Q: A lysine ringed by antibody aspartates marks this site on Drosophila gonadal protein gdl. What surrounds it?

The target: MADIPATSEGSANTSEAVVEYQQPTPEFLQRKIYFLVDQLRTYHSELPENLQTRISYDLLTELANCVLNDGIFVIVKALMELQHETERHLIKIRMQAENEYEIEVAEWRSKIKDPEELRHILGLMKIKHTKKLHESDTKIIEILDQKVNDQQSTLQKAGVPGFYVTENPKEIKIQMFLLDFILRLSRLKYEPGK

The starting Fv: VH: EVQLVESGGGLVQPGGSLRLSCAASGYSISSGYYWSWIRQAPGKGLEWLARIDWDDDKYYSTSLQSRLTISRDNSKNTLYLQLNSLRAEDTAVYYCAKDQYEWLTGYYRSFDYWGQGTLVTVSS VL: DIQLTQSPSSLSASVGDRVTITCRASQSVSDSYLAWYQQKPGKAPKLLIYGASSLESGIPSRFSGSGSGTDFTLTISSLQPEDFATYYCQQYSKWPLTFGQGTKVEIK

Modelled complex:
């Protein structure tokens, strides 16, 4: 770590400038960038080769610069929490549908004594339930796709390299790995002078 | 709930070929997940064989890649593994499994759903 | 490739015992992307632990995982009759995915 530079300052009316620096030095930032790039290259090397060729080293350098101050980590962590909350809500909706079906089955089993009539009714209920789950799953997928779109737009506007709105599955897959890299970097502790 | 059912196993002669199927239900195989084949020889551990992703990227075990082909049919919601030039050491239970990969978490849970497996026996 | 070596390869234990299984990797497993599976005879493996320490939904709290880097541990705090099975670790940080050789937990 570089020595703390001596500061000089003017008169008492203007300020006392002795050791006023609380901001990182250019040397600290340069060492941090090298550390981040080294980590990203390690993550990159863990990917299958076809994905390695699609994520350039230039892009990794751009990501390191992008997250050099911690602002992007705050955004990505917030998006992650919103995504998890949405998924939890969608799971509850699907679980409610299953629970309602089980309750209805139990009611018919208690009401209908003729085995042939019961079998017919439960068969119709299963068809209805399967269709309801299919419709629910379709809606769940649409909600999740819109969420991805909104998050792509948010990251693009925040200036994160490699992010833009797309529906192309191969491009989305690359963006998923870039987000994973950012999240992994966010969990690291950089301690200069070690 | 995701359910995976393998089929197509059985007795095969050495040098033969076999096509295994994995029928999925509860989720579409074209939705943002990774789908793998994993085998287990009698009394042995687990060996990953191949993976097909929702974007149709395919990956193979290095030692077996010349004899394996993974594919899918989205209209039948079914995955396939073609095994060629079968040998006695290919005798195993073959599983399909879903790897959970989320937009913001990467490889989060690994193989969270497995089929029941189908036995392939290679014997002359 | 990352090779995973489990210890012990088998063990005998009584109901109520605390059981510890280790998994050692030939190189560091980034971000502790390591899973543990339980497999009973004739059945498919079942995910117990992911991310080295996160308990999968529906798995009893007597199962726990820990570790980082190259050394990982699965612990069963009080062995139950249904826990006699073979346990596998698996890393998913570096391609290709690899499994440990397994640890068989037997009655006595």

A: All structures and binding effects here are computed, not observed. Numbering is sequential along each chain; binder residues carry VH or VL, and target residues no prefix. That lysine, K173, forms salt bridges with VH D53, D55 and D57. In CDR-H3, VH W103 and L104 lie against largely hydrophobic helical surfaces, while VL D31 pairs with R184 and R187.

Q: Do VH Q65K, VH W103F and VL K94R together give better affinity?

A: No, predicted affinity is about equal, so the start remains the running best. VH F103 keeps V148 and M176 but loses tryptophan's wider packing and hydrogen bond to Q151. VL R94 adds hydrogen bonding to S45, and framework position VH 65 stays unengaged.

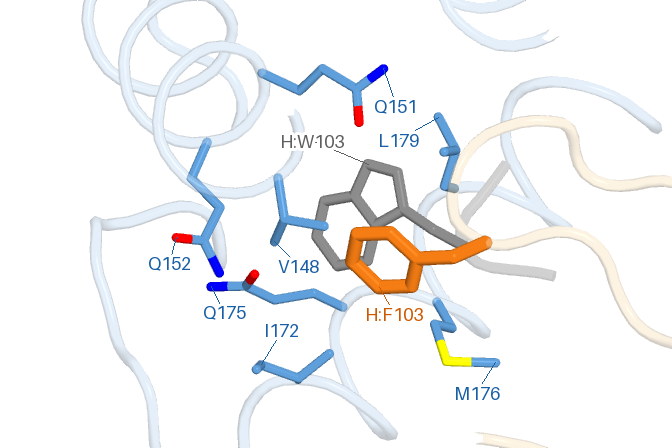
VH W103F near V148, Q151 and M176, with the old side chain gray, the new orange and target residues blue. Here and below, any dashes link polar atoms that lie close in one sampled model; the text follows the consensus of the predictions, so the two can differ.

Q: Is VH D99G expected to increase affinity?

A: No, a decrease is expected, and it is dropped. Neither residue steadily touches the target. Glycine may loosen CDR-H3, and elsewhere VH Y59 loses its hydrogen bond to N50.

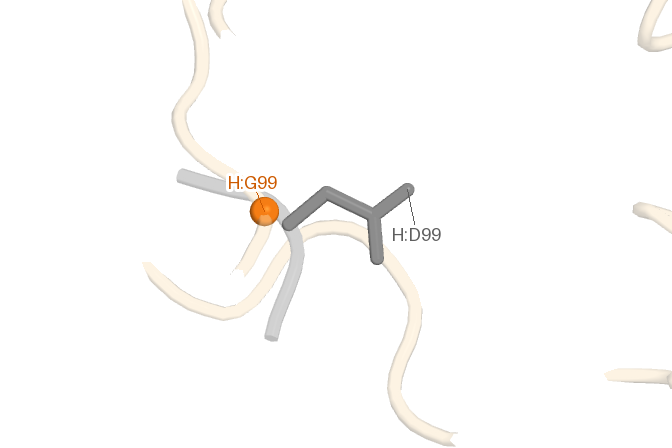
VH D99G, with no target residue close enough to draw.

Q: Would the binder bind better or worse after VH W103F alone?

A: Neither, it should be similar, so tryptophan stays. The smaller ring retains only V148, while VH Y34 reaches F177 and VH Y101 hydrogen-bonds to D180, perhaps compensating.

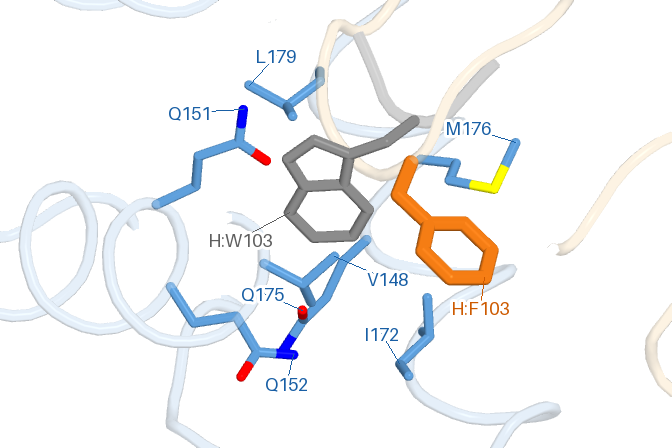
VH W103F beside V148, Q151 and L179.

Q: Do VH I29L and VL G51D weaken binding?

A: No, predicted binding looks unaffected, and neither is kept. These CDR-H1 and CDR-L2 positions make no lasting contact before or after.

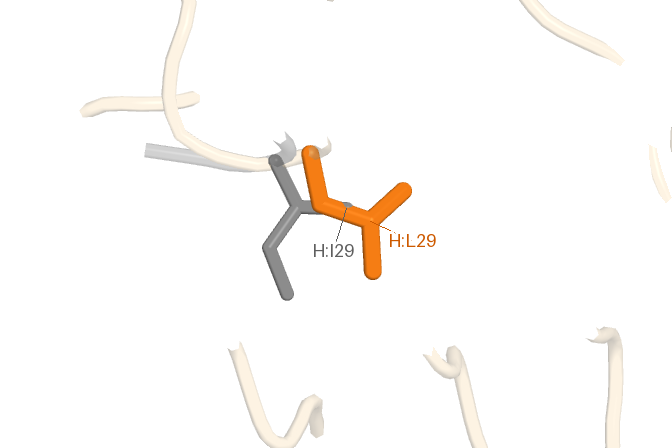
VH I29L, with no target residue within drawing range.

Q: How would you characterise the impact of VH Y27F with VL D31S?

A: The modelled bound state is stabilised, making this the running best. In CDR-L1, VL S31 gives up aspartate's salt bridges to R184 and R187, but hydrogen-bonds to R184 and still rests against it. VH 27 has no persistent partner either way. These contacts don't clearly explain the gain, and neither edit can be credited alone.

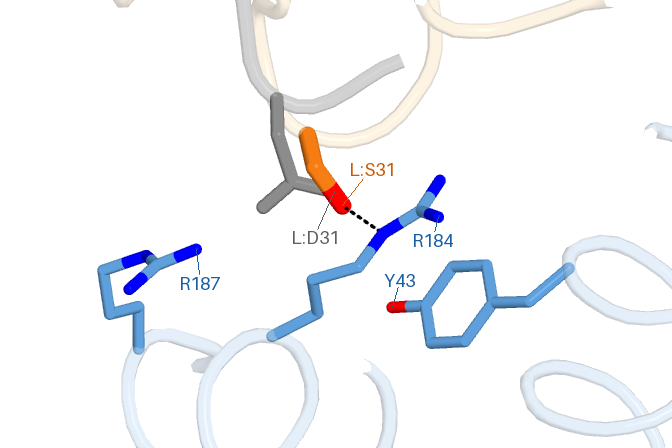
VL D31S with Y43, R184 and R187.

Q: Does VL Y33E give better affinity than the running best has?

A: No, far poorer predicted affinity, so tyrosine stays. It hydrogen-bonds to D180 and R187 and lies against D180 and R184. Glutamate forfeits all that and puts a negative charge near D180, which probably repels it.

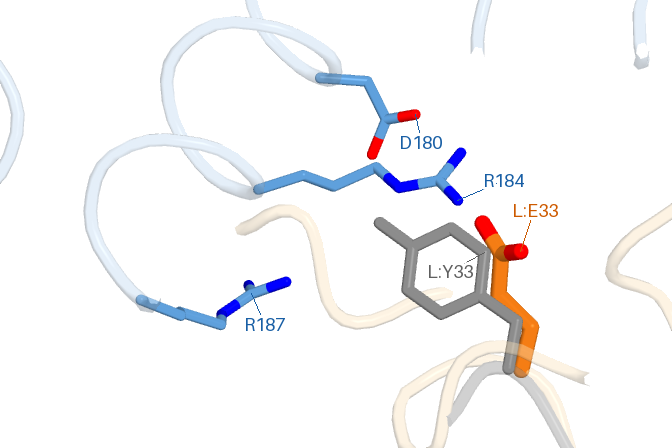
VL Y33E with D180, R184 and R187.

Q: Are VH L104M, VH T105E and VL S54N expected to increase affinity?

A: No change is expected, and none is retained. VH M104 keeps L79 and L179, leaves L183, and adds M80, Q83, Q151 and a backbone hydrogen bond to H84. VH E105 loses threonine's packing against Q83 and E87 and only grazes the surface. VL 54 stays out of contact. Gains and losses may cancel.

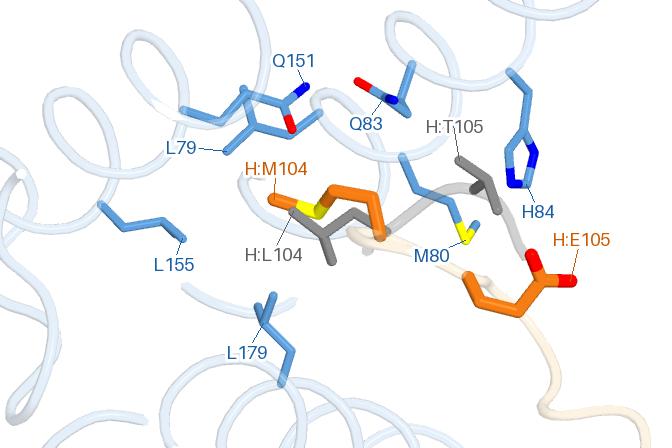
VH L104M and T105E among L79, M80, Q83, H84 and L179.

Q: Would binding be better or worse after VH I29F and S31Y?

A: Slightly better, by prediction, and both join the running best. These CDR-H1 positions previously had no regular partners. Now VH F29 nestles against L90, I91, I140 and L144, while VH Y31 covers V148, I172 and M176 and hydrogen-bonds to D145. Aromatic rings plausibly suit this hydrophobic surface, though their separate effects are unknown.

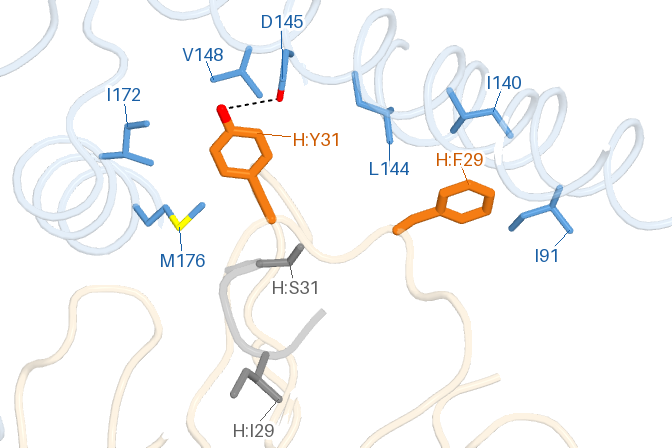
VH I29F and S31Y near I91, I140, D145 and V148, with the old binder laid onto the new pose.

Q: Does VH L104M by itself weaken binding?

A: No, computed binding looks unaffected, and the running best stands. Methionine keeps L79, M80 and L179, exchanging Q151 and the backbone bond to H84 for V76 and Q83. The patch seems to accept either hydrophobic side chain.

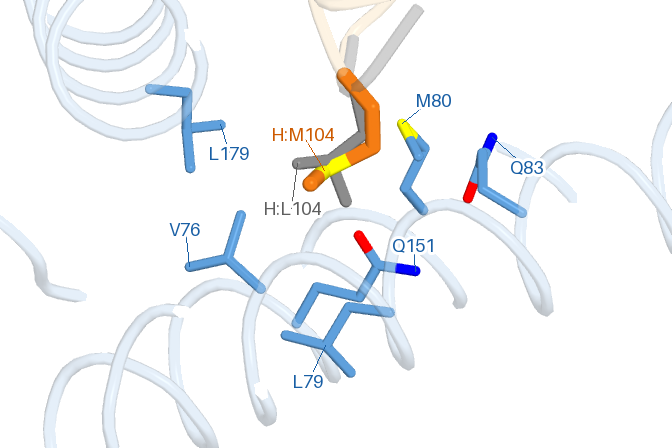
VH L104M among V76, L79, M80 and L179.

Q: What do VH Y101V, VH R109Y and VL K94S do to the bound state?

A: Its predicted stability is essentially unaltered, so none is adopted. VH V101 still touches M176 but lacks the hydroxyl to bond with its backbone. VH Y109 meets F177, where arginine had no steady partner, possibly offsetting that loss. VL S94 leans on E46 as lysine did.

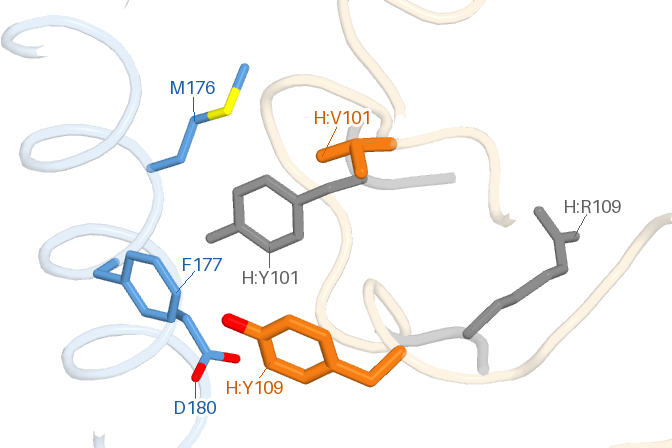
VH Y101V and R109Y near M176, F177 and D180.

Q: Does the variant with VH S110Y, VL E56A and VL K94S have better affinity?

A: No, about equal in the model, and it is set aside. VH 110 and VL 56 remain unengaged. VL S94 again preserves contact with E46, suggesting that a positive charge is dispensable there.

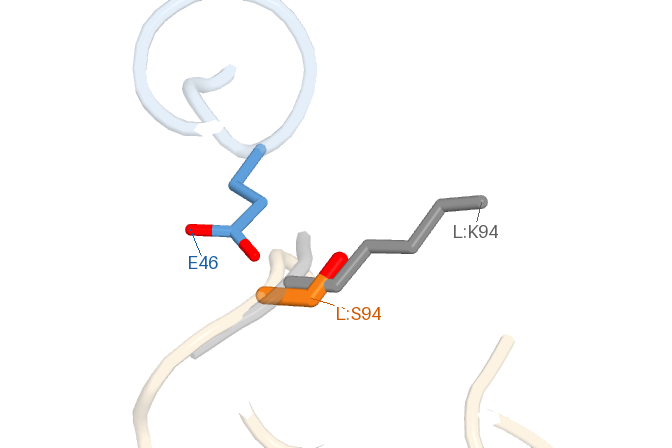
VL K94S beside E46.

Q: Is VH L104M with VH Y108K expected to increase affinity?

A: Yes, a slight increase is expected, and both enter the running best. VH M104 holds L79, M80 and L179 but loses Q151 and the H84 bond. VH Y108 only brushed D180; lysine brushes D180 and F177. Since VH L104M alone changes little, the lysine or the combination seems responsible. Attraction to D180 is conceivable, but such faint contacts settle nothing.

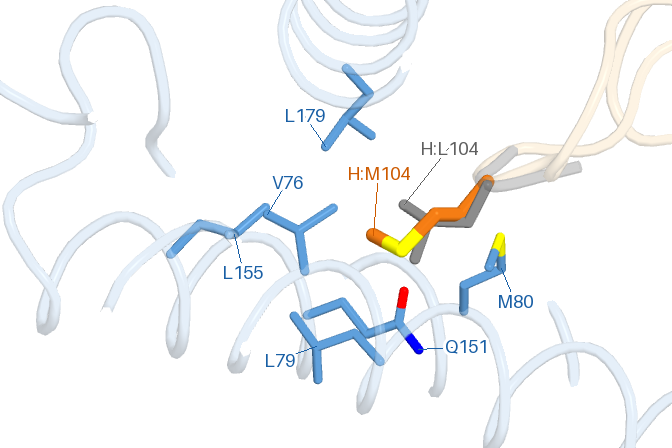
VH L104M with L79, M80, Q151 and L179.

Q: Would the binder fare better or worse with VH W103M and Y107D?

A: Slightly worse, the prediction suggests, so neither is kept. Tryptophan spans V148, Q152, F163, I172, Q175, M176 and L179 and hydrogen-bonds to Q151. Methionine retains only V148, adding a backbone bond to Q83. VH D107 trades tyrosine's contact with R187 for packing and a backbone bond at H84. Lost aromatic surface at either position may be the cost.

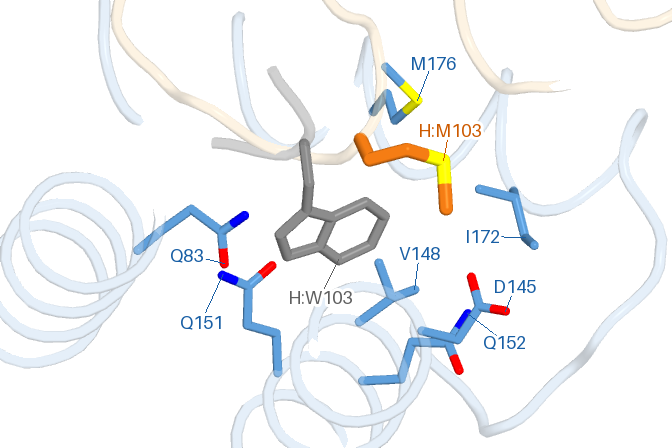
VH W103M near Q83, V148, Q151 and M176.

Q: Do VL Y33W and S93M weaken binding?

A: Yes, predicted binding is far weaker, and both are discarded. VL W33 still lies against R184 but loses D180 and the hydrogen bond to R187. VL M93 settles against E46, which serine only skimmed. The missing tyrosine hydroxyl is a plausible cause, consistent with VL Y33E, though this variant doesn't isolate it.

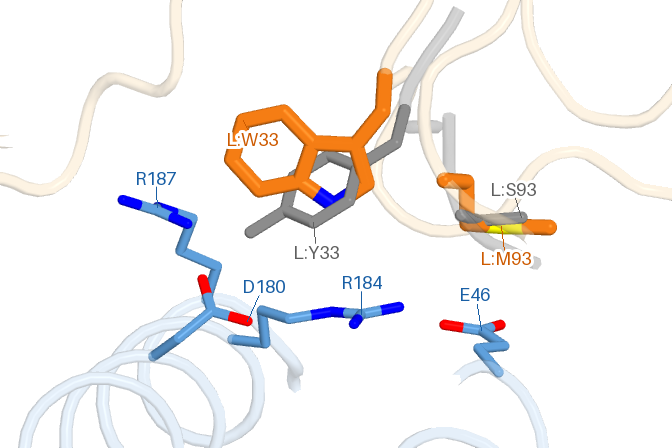
VL Y33W and S93M with E46, D180, R184 and R187.

Q: Which design is best overall?

A: The one carrying VH Y27F, I29F, S31Y, L104M and Y108K with VL D31S. It is predicted to bind far better than the start, with a confidently modelled interface.

Its sequence: VH: EVQLVESGGGLVQPGGSLRLSCAASGFSFSYGYYWSWIRQAPGKGLEWLARIDWDDDKYYSTSLQSRLTISRDNSKNTLYLQLNSLRAEDTAVYYCAKDQYEWMTGYKRSFDYWGQGTLVTVSS VL: DIQLTQSPSSLSASVGDRVTITCRASQSVSSSYLAWYQQKPGKAPKLLIYGASSLESGIPSRFSGSGSGTDFTLTISSLQPEDFATYYCQQYSKWPLTFGQGTKVEIK

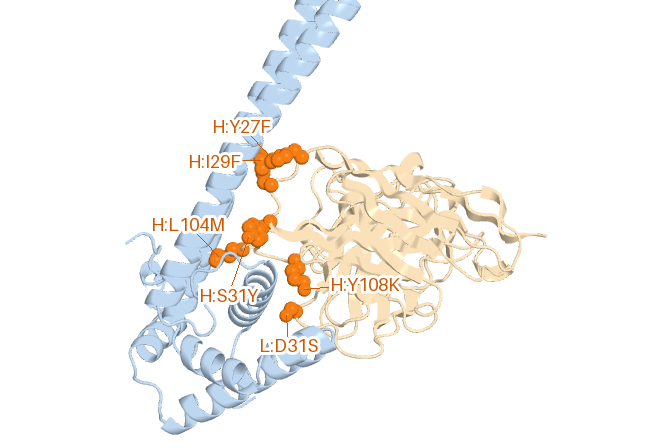
The whole final complex, target pale blue and binder pale orange, with side chains that differ from the start as orange spheres.

Q: What does this target want from a binder?

A: The predictions favor broad hydrophobic coverage of its helices: aromatics at VH 27, 29 and 31 around R94, I140, L144 and V148, and leucine or methionine at VH 104 against L79, M80 and L179. At VH 103, tryptophan reaches most widely, though phenylalanine does about as well.

Among polar contacts, they favor tyrosine at VL 33, bonding to D180 and R187, with serine accepted at VL 31 beside R184. The best design also keeps the acidic VH D53, D55 and D57 around K173, and VH Y59 and VL W95 against P48, although no variant tests these.

They argue against glutamate at VL 33 and glycine at VH 99, against VL Y33W with S93M, and mildly against VH W103M with Y107D.